# Antibody Fv mutants against a cyanophage baseplate Pam3 plug gp18 domain-containing protein

The target was a cyanophage baseplate Pam3 plug gp18 domain-containing protein from Lactobacillaceae, possibly a single domain of it.

Target sequence: MAIRSKFELDYDAPFVFETTFGNDDVYIGINYNEIGDFYTIDLYDAEFQPIIMGEKLVYGKRVWRRSVDPRVPAVDLIPMDESGKESTVAKANFGITVFLYIDTLVDETV

Starting Fv, numbered sequentially along each chain: VH: QVQLQQSGAELVKPGASVKISCKASGVTSDKYSVNWVKQRPGKGLEWIGQIFPEVGVANYNGKFKGKATLTADKSSSTAYMQLSSLSSEDSAVYFCARRDFALGIRAAQYWGQGTSVTVSS VL: DIQMTQTTSSLSASLGDRVTISCRASQDISSYLNWYQQKPDGTVKLLIYYASNLFSGVPSRFSGSGSGTDYSLTISNLEQEDIATYFCQQAKYILRTFGGGTKLEIK

Backbone model:
């Protein structure tokens, strides 16, 4: 059963937050690119070691969907809005109408 | 073995700024966060925020946004907290506390001795 | 914000006693609960993490228990050096919050 939850964060990039995916703590970094007006996402393991760095946040697209790295959590992290009126992830809407959602679409892995 | 040494007590006037340092020695890991905590006399502890020196990023308690600015110099293992626009409510003891991620513990494991800040007219 | 409540603000006990300090969270914190000790000189040390795990170098007379919203710290065979204020802290959420503290005095 997929459950969609908004991360309750201060969306003022750059920031780092910790959360639990499956059985493991992870750290997630969010950075802002001023030139392109977009955000990127970093994934760190429980010891703050890099797993995947610098993936662009694209509206409505789950992150890390192409990874085969077993350290990547089996959950979907998706930038989106509940109103359906947005189409981008940019400074004008991130943390205002567009938020990071977690959606568990697959079996948990460890 | 790990020790955090904070800068000395500050006596300052309202409206001024102060910058507290927190230097670590005896460390074996470069993956850590430095947390900052406020304690007023007879009051509990308030978490101000944390900095991740590896990436230079800080998270703040919303209560302290605009009041506190966290920075770090990774090469010297030193973290800093600047407090701005000081008022009597900022008079407190301020602690730094280090969380070494290699230990796999969500708690800060090592604490500095505290820095007393007194704001008087 | 998660409120952490220590209803007992001060506690007196005799050497050798067993004391229990309570801490309640305003919502489930999934055992992400730390205990810190602050000595009278102001020094702060980690005692317990993840509700029940002793940090390195902490005497075995300290123990932690609880889950969900209700947690406790127990000190068996109370010693003079245990004069301190004890704080719980939740670490489930980025915004760490502390209990108000329980000051322990020894008669």
């Amino acid at each position: 059963m997929a459950i969609r939850s908004k991360f309750e964060l201060d969306y003022d990039a750059p920031f780092v937050f910790e959360t639990t995916f499956g059985n493991d703590d992870v750290y997630i970094g969010i950075n802002y690119n001023e030139i392109g007006d977009f955000y990127t996402i970093d994934l760190y393991d429980a010891e703050f070691q890099p797993i995947i760095m610098g993936e662009k946040l694209v509206y409505g697209k789950r992150v890390w969907r192409r990874s085969v790295d077993p350290r990547v959590p089996a959950v979907d992290l998706i930038p989106m809005d509940e109103s359906g009126k947005e189409s981008t992830v940019a400074k004008a809407n991130f943390g205002i109408t567009v938020f990071l959602y977690i959606d568990t679409l697959v079996d948990e892995t460890v | 073995q790990v020790q955090l040494q904070q800068s000395g007590a500050e006596l300052v006037k309202p409206g001024a700024s102060v910058k507290i340092s927190c230097k670590a020695s005896g460390v074996t890991s470069d993956k850590y966060s430095v947390n900052w905590v406020k304690q007023r006399p007879g009051k509990g502890l308030e978490w101000i925020g944390q900095i991740f020196p590896e990436v230079g990023v800080a998270n703040y308690n919303g209560k302290f946004k605009g009041k506190a600015t966290l920075t770090a110099d990774k090469s010297s293992s030193t973290a800093y907290m600047q407090l701005s626009s000081l008022s009597s409510e900022d008079s407190a003891v301020y602690f730094c506390a280090r969380r070494d991620f290699a230990l796999g513990i969500r708690a800060a494991q090592y604490w500095g001795q505290g820095t007393s800040v007194t704001v008087s007219s | 914000d998660i409120q952490m409540t220590q209803t007992t603000s001060s506690l007196s006990a005799s050497l050798g006693d067993r004391v229990t300090i309570s801490c309640r969270a305003s919502q489930d914190i999934s055992s992400y609960l730390n205990w810190y000790q602050q000595k009278p000189d102001g020094t702060v040390k980690l005692l317990i993490y993840y509700a029940s795990n002793l940090f390195s170098g902490v005497p075995s007379r300290f123990s932690g228990s609880g889950s969900g919203t209700d947690y406790s710290l127990t000190i068996s065979n109370l010693e003079q050096e245990d004069i301190a204020t004890y704080f719980c802290q939740q670490a489930k959420y980025i915004l760490r919050t502390f209990g108000g503290g329980t000051k322990l005095e020894i008669k």

All structures and binding outcomes were predicted from modeled interfaces, not measured.

## Heavy-chain F101E

In terms of predicted binding, heavy-chain F101E was detrimental. In CDR-H3, F101 had packed against target Y27, E47 and F48. Glutamate hydrogen-bonded to Y27 but lost the E47 contact, and its charge probably suited this aromatic, acidic patch poorly.

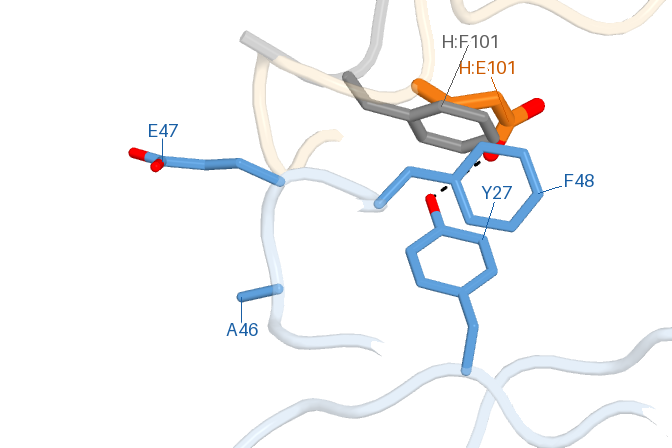
Heavy-chain F101E near target Y27, E47 and F48, with the old side chain gray, the new one orange and target residues blue. Throughout, dashed lines are the polar contacts of just the one model drawn; the text follows the consensus of the predictions, so the two can differ.

## Heavy-chain F101Y

Heavy-chain F101Y was expected to weaken binding greatly. The mutant could not be placed reliably on the target, so no contacts explained why one added hydroxyl cost so much.

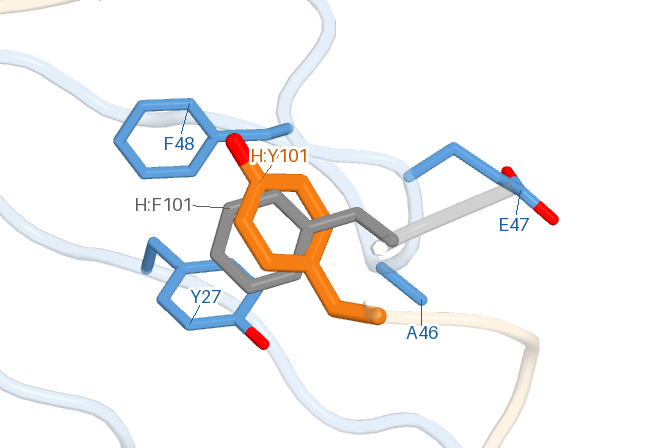
Heavy-chain F101Y with target Y27, E47 and F48.

## Light-chain I94T

Light-chain I94T was predicted to enhance affinity and became the running best. In CDR-L3, isoleucine had packed against target F17, whereas threonine only grazed V16, F17 and E18. These contacts did not explain the gain, although a small polar residue may have suited the strand's exposed backbone.

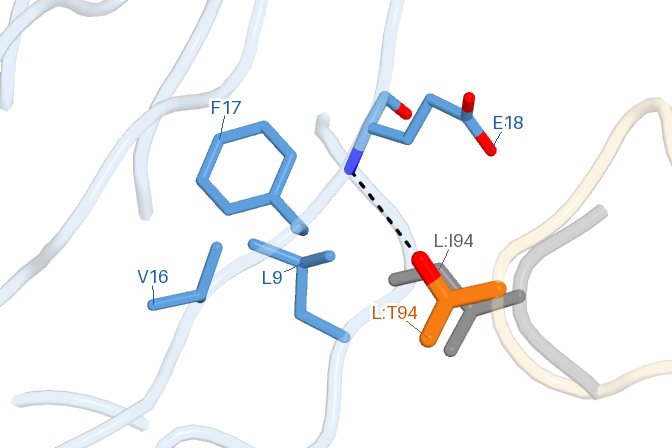
Light-chain I94T beside target V16, F17 and E18.

## Heavy-chain K31I, S33T and G104R

With heavy-chain K31I, S33T and G104R, modeled binding improved, and all three were carried forward. In CDR-H1, position 31 still packed against target F48 and position 33 still had no stable contact. In CDR-H3, where glycine had made no stable contact, R104 packed against target E47 and formed a salt bridge with it. This charge pairing was a plausible cause, though it was not tested alone.

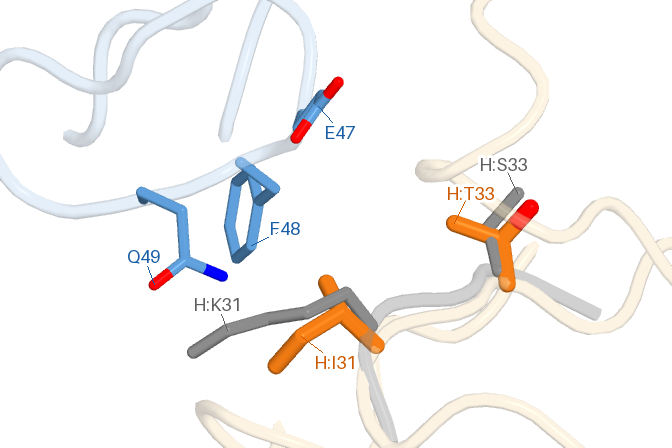
Heavy-chain K31I and S33T with target E47, F48 and Q49.

## Light-chain S31N

Light-chain S31N probably made no real difference to predicted affinity and was not kept. Neither residue at this CDR-L1 position engaged the target consistently.

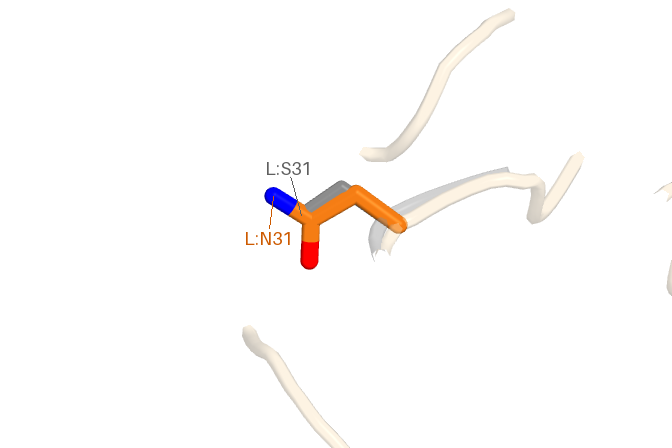
Light-chain S31N, with no target residue near enough to draw.

## Heavy-chain I31H, F52V and R106E

The mutant with heavy-chain I31H, F52V and R106E was predicted to bind far less tightly than the running best. No reliable complex emerged. Previously, I31 had contacted target F48, and F52 in CDR-H2 had packed against V16 and F48. R106 in CDR-H3 had formed salt bridges with target E18 and D25, so its charge reversal was a likely contributor.

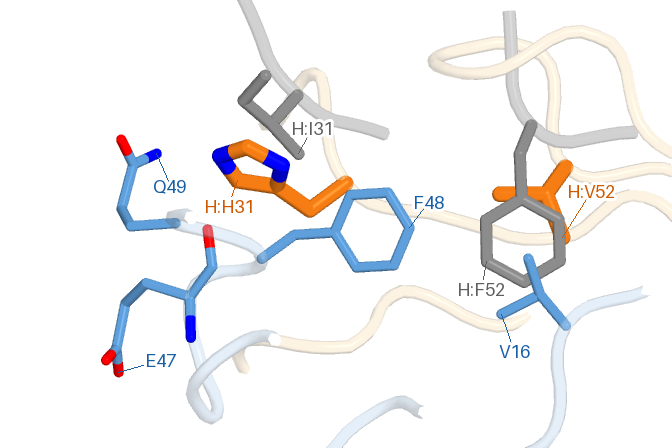
Heavy-chain I31H and F52V with target V16 and F48.

## Heavy-chain N59D and A102R, light-chain Y32W

Heavy-chain N59D and A102R with light-chain Y32W were strongly detrimental to predicted binding. In CDR-H2, D59 kept asparagine's hydrogen bond to the target V16 backbone and packed against V16, while heavy-chain V57 lost that packing. R102, like alanine, only brushed target E47. In CDR-L1, W32 lacked tyrosine's hydrogen bond to target T20. Adding an acid near an acidic target may have hurt, but no cause was isolated.

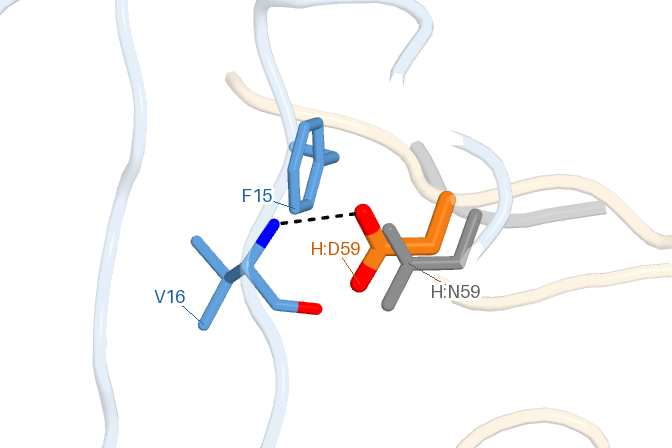
Heavy-chain N59D beside target F15 and V16.

## Heavy-chain E54Q, N59E and F101D

Heavy-chain E54Q, N59E and F101D were expected to weaken binding sharply. The model found no dependable binding mode. E54 had only grazed target F48, whereas N59 had bonded to the V16 backbone and F101 had packed against Y27, E47 and F48. Acids at those two sites plausibly did the damage.

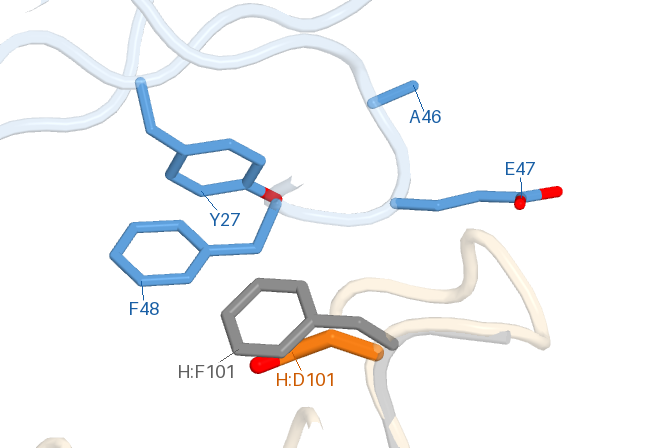
Heavy-chain F101D, overlaid on the earlier design's pose, with target Y27, E47 and F48.

## Heavy-chain F101Y in the updated background

Heavy-chain F101Y, now made in the current running best, was predicted to lower affinity severely. Tyrosine packed against target Y27 and F48 but lost phenylalanine's contact with E47. As with glutamate, the site seemed to tolerate a polar tip poorly, though the contacts hardly explained so large a loss.

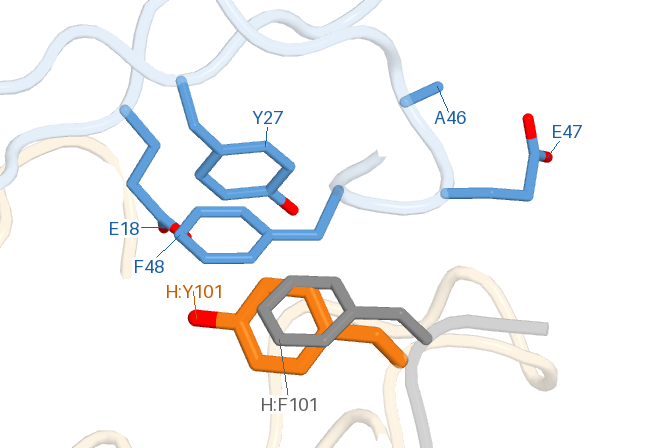
Heavy-chain F101Y with target E18, Y27, E47 and F48.

## Heavy-chain V34I, F52I and V55I

Modeled binding improved with heavy-chain V34I, F52I and V55I, and this mutant became the running best. Position 34 in CDR-H1 remained without stable target contact. In CDR-H2, I52 kept the packing against target V16 and F48, and I55 kept that against F48. With the partners unchanged, a closer hydrophobic fit was only a possible explanation.

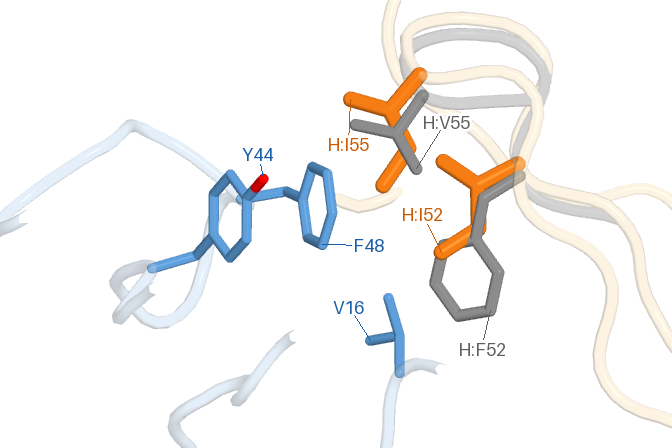
Heavy-chain F52I and V55I with target V16, Y44 and F48.

## Heavy-chain I52V, F101V and A102S

Heavy-chain I52V, F101V and A102S probably brought a large loss in predicted affinity. V52 no longer reached target V16, V101 retained only Y27, and S102 lost alanine's glancing contact with E47. Heavy-chain R99 stopped packing against target Y27, and R104 against E47. New contacts, from heavy-chain I55 to target Y44 and R104 to D24, apparently could not offset the smaller hydrophobic side chains.

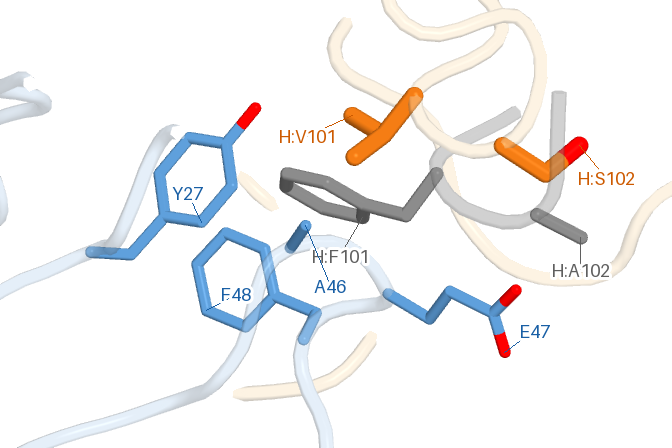
Heavy-chain F101V and A102S with target Y27, E47 and F48.

## Heavy-chain A58G, R99V and R104F

The mutant with heavy-chain A58G, R99V and R104F was expected to bind much more weakly than the running best. Position 58 grazed target P14 before and after. In CDR-H3, V99 lost arginine's salt bridge to target E18 and its hydrogen bond and packing with Y27. F104 gave up target A46 and E47 and merely brushed D25. Light-chain T94 also lost a hydrogen bond to the target E18 backbone, present in the running best. Removing two positive charges from this acidic interface was the likely cause.

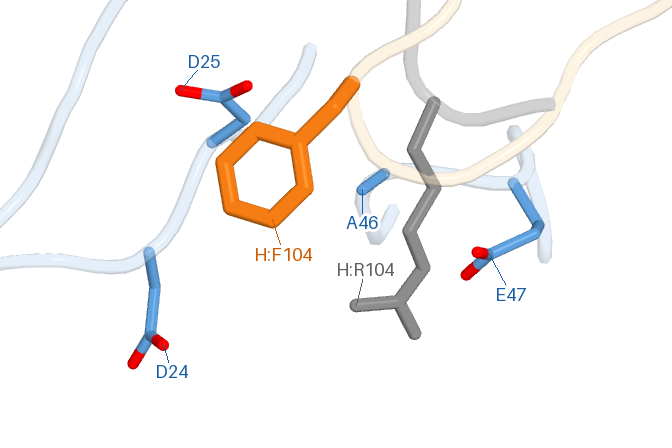
Heavy-chain R104F with target D24, D25, A46 and E47.

## Heavy-chain I31K, T33S and I52F

Heavy-chain I31K, T33S and I52F were together neutral for predicted binding and were not adopted. These reversions preserved packing against target F48 at position 31 and against V16 and F48 at 52, while 33 remained without stable contact. The result suggested that the earlier gains owed more to heavy-chain R104 and to I55 or I34, although opposing effects could have canceled.

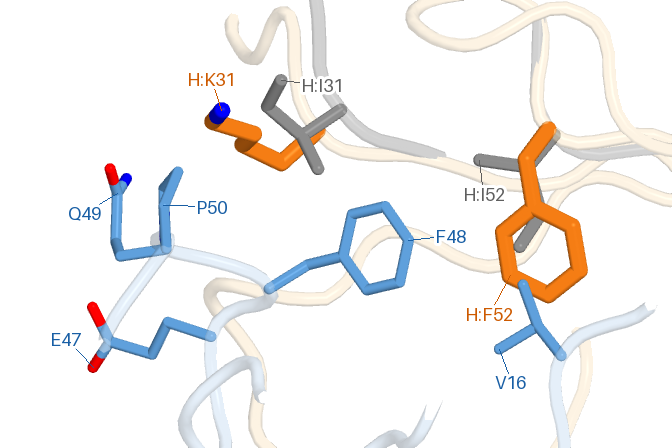
Heavy-chain I31K and I52F with target V16 and F48.

## Light-chain Y32F

Light-chain Y32F was expected to leave binding about as it was, and tyrosine was retained. Phenylalanine lost the hydrogen bond to target T20 and only skimmed T20 and D25, implying that this bond contributed little.

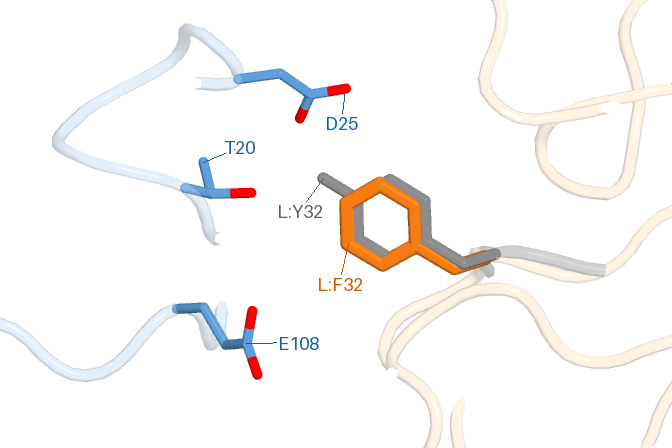
Light-chain Y32F near target T20 and D25.

## Heavy-chain A58L, N59A and R106I

Heavy-chain A58L, N59A and R106I were predicted to lower affinity greatly. The mutant had no trustworthy placement on the target. A58 had made little contact, but the other mutations removed side chains that had bonded to the target V16 backbone (N59) and to T20 and D25 (R106). Either loss could have mattered.

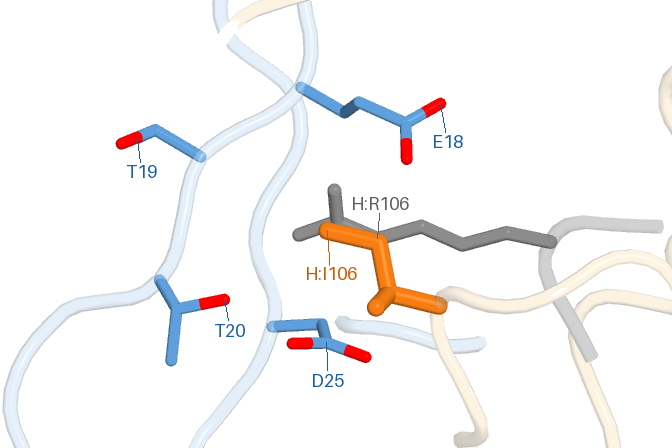
Heavy-chain R106I with target E18, T20 and D25.

## Light-chain Y32L, T94E and R96E

With light-chain Y32L, T94E and R96E, modeled binding was much weaker. L32 lost the hydrogen bond to target T20, and E94 traded a hydrogen bond to the E18 backbone for packing against F17. In CDR-L3, E96 lost arginine's salt bridge to target E18. Two new acids near E18 were probably repelled.

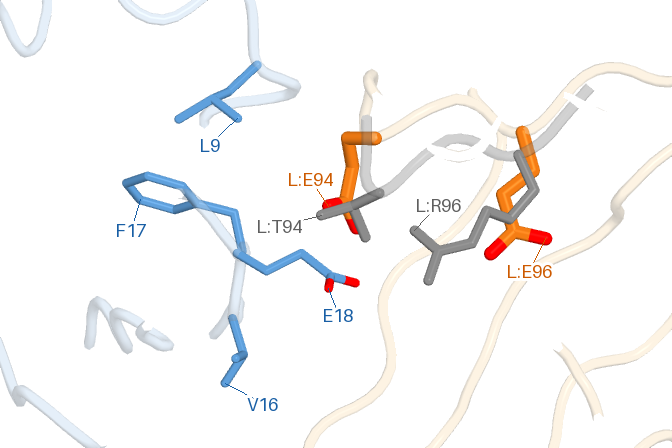
Light-chain T94E and R96E with target V16, F17 and E18.

## Heavy-chain R106T

Heavy-chain R106T probably caused a major loss of predicted affinity. Arginine had packed against target E18, hydrogen-bonded to T20 and formed a salt bridge with D25; threonine only grazed E18. Heavy-chain R104 left target E47 for hydrogen bonds with N23 and D25, and L103 met A46. This single mutation suggested that R106 both anchored the interface and positioned CDR-H3.

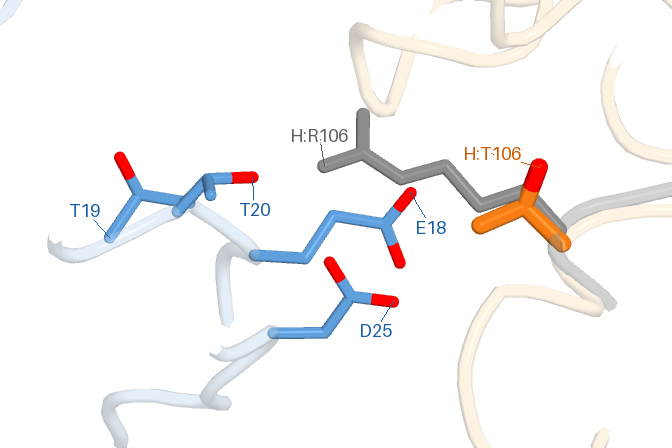
Heavy-chain R106T with target E18, T20 and D25.

## Heavy-chain V57L

The heavy-chain V57L mutant was expected to bind less tightly than the running best. Both residues at this CDR-H2 position packed against target P14, F15 and V16, so the contacts did not explain the loss. The shorter, β-branched valine may have fitted better.

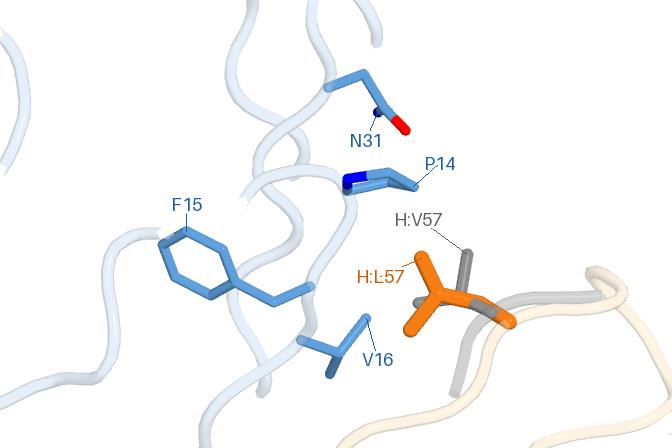
Heavy-chain V57L against target P14, F15 and V16.

## Final design and target preferences

The best design carried heavy-chain K31I, S33T, V34I, F52I, V55I and G104R with light-chain I94T. It was predicted to bind far better than the starting Fv, through a confidently modeled interface.

Final sequence: VH: QVQLQQSGAELVKPGASVKISCKASGVTSDIYTINWVKQRPGKGLEWIGQIIPEIGVANYNGKFKGKATLTADKSSSTAYMQLSSLSSEDSAVYFCARRDFALRIRAAQYWGQGTSVTVSS VL: DIQMTQTTSSLSASLGDRVTISCRASQDISSYLNWYQQKPDGTVKLLIYYASNLFSGVPSRFSGSGSGTDYSLTISNLEQEDIATYFCQQAKYTLRTFGGGTKLEIK

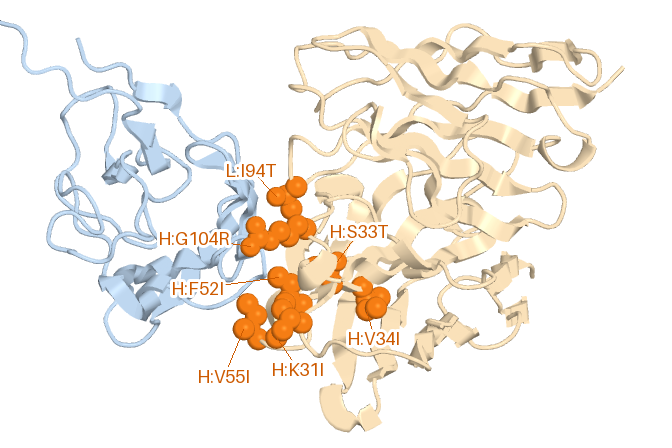
The final complex, with the target pale blue, the binder pale orange and side chains differing from the start as orange spheres.

The predictions favored positive charge facing the target's acids. Heavy-chain R99 and light-chain R96 paired with target E18, heavy-chain R106 with D25, and R104 with E47. Only R106 was tested alone. Heavy-chain framework K65, never varied, paired with target D10 and D12.

They also favored well-fitted nonpolar side chains on the heavy chain: F101 against target Y27, E47 and F48, I55 against F48, isoleucine or phenylalanine at 52 against V16 and F48, and valine at 57 against P14 to V16. Small neutral polar residues, heavy-chain N59 and light-chain T94, bonded to the target backbone at V16 and E18, respectively. Position 31 of either chain appeared more permissive, and the light-chain Y32 hydroxyl dispensable.

The predictions argued against introducing acids at the interface, removing its arginines, lengthening heavy-chain V57, or replacing heavy-chain F101, even with tyrosine.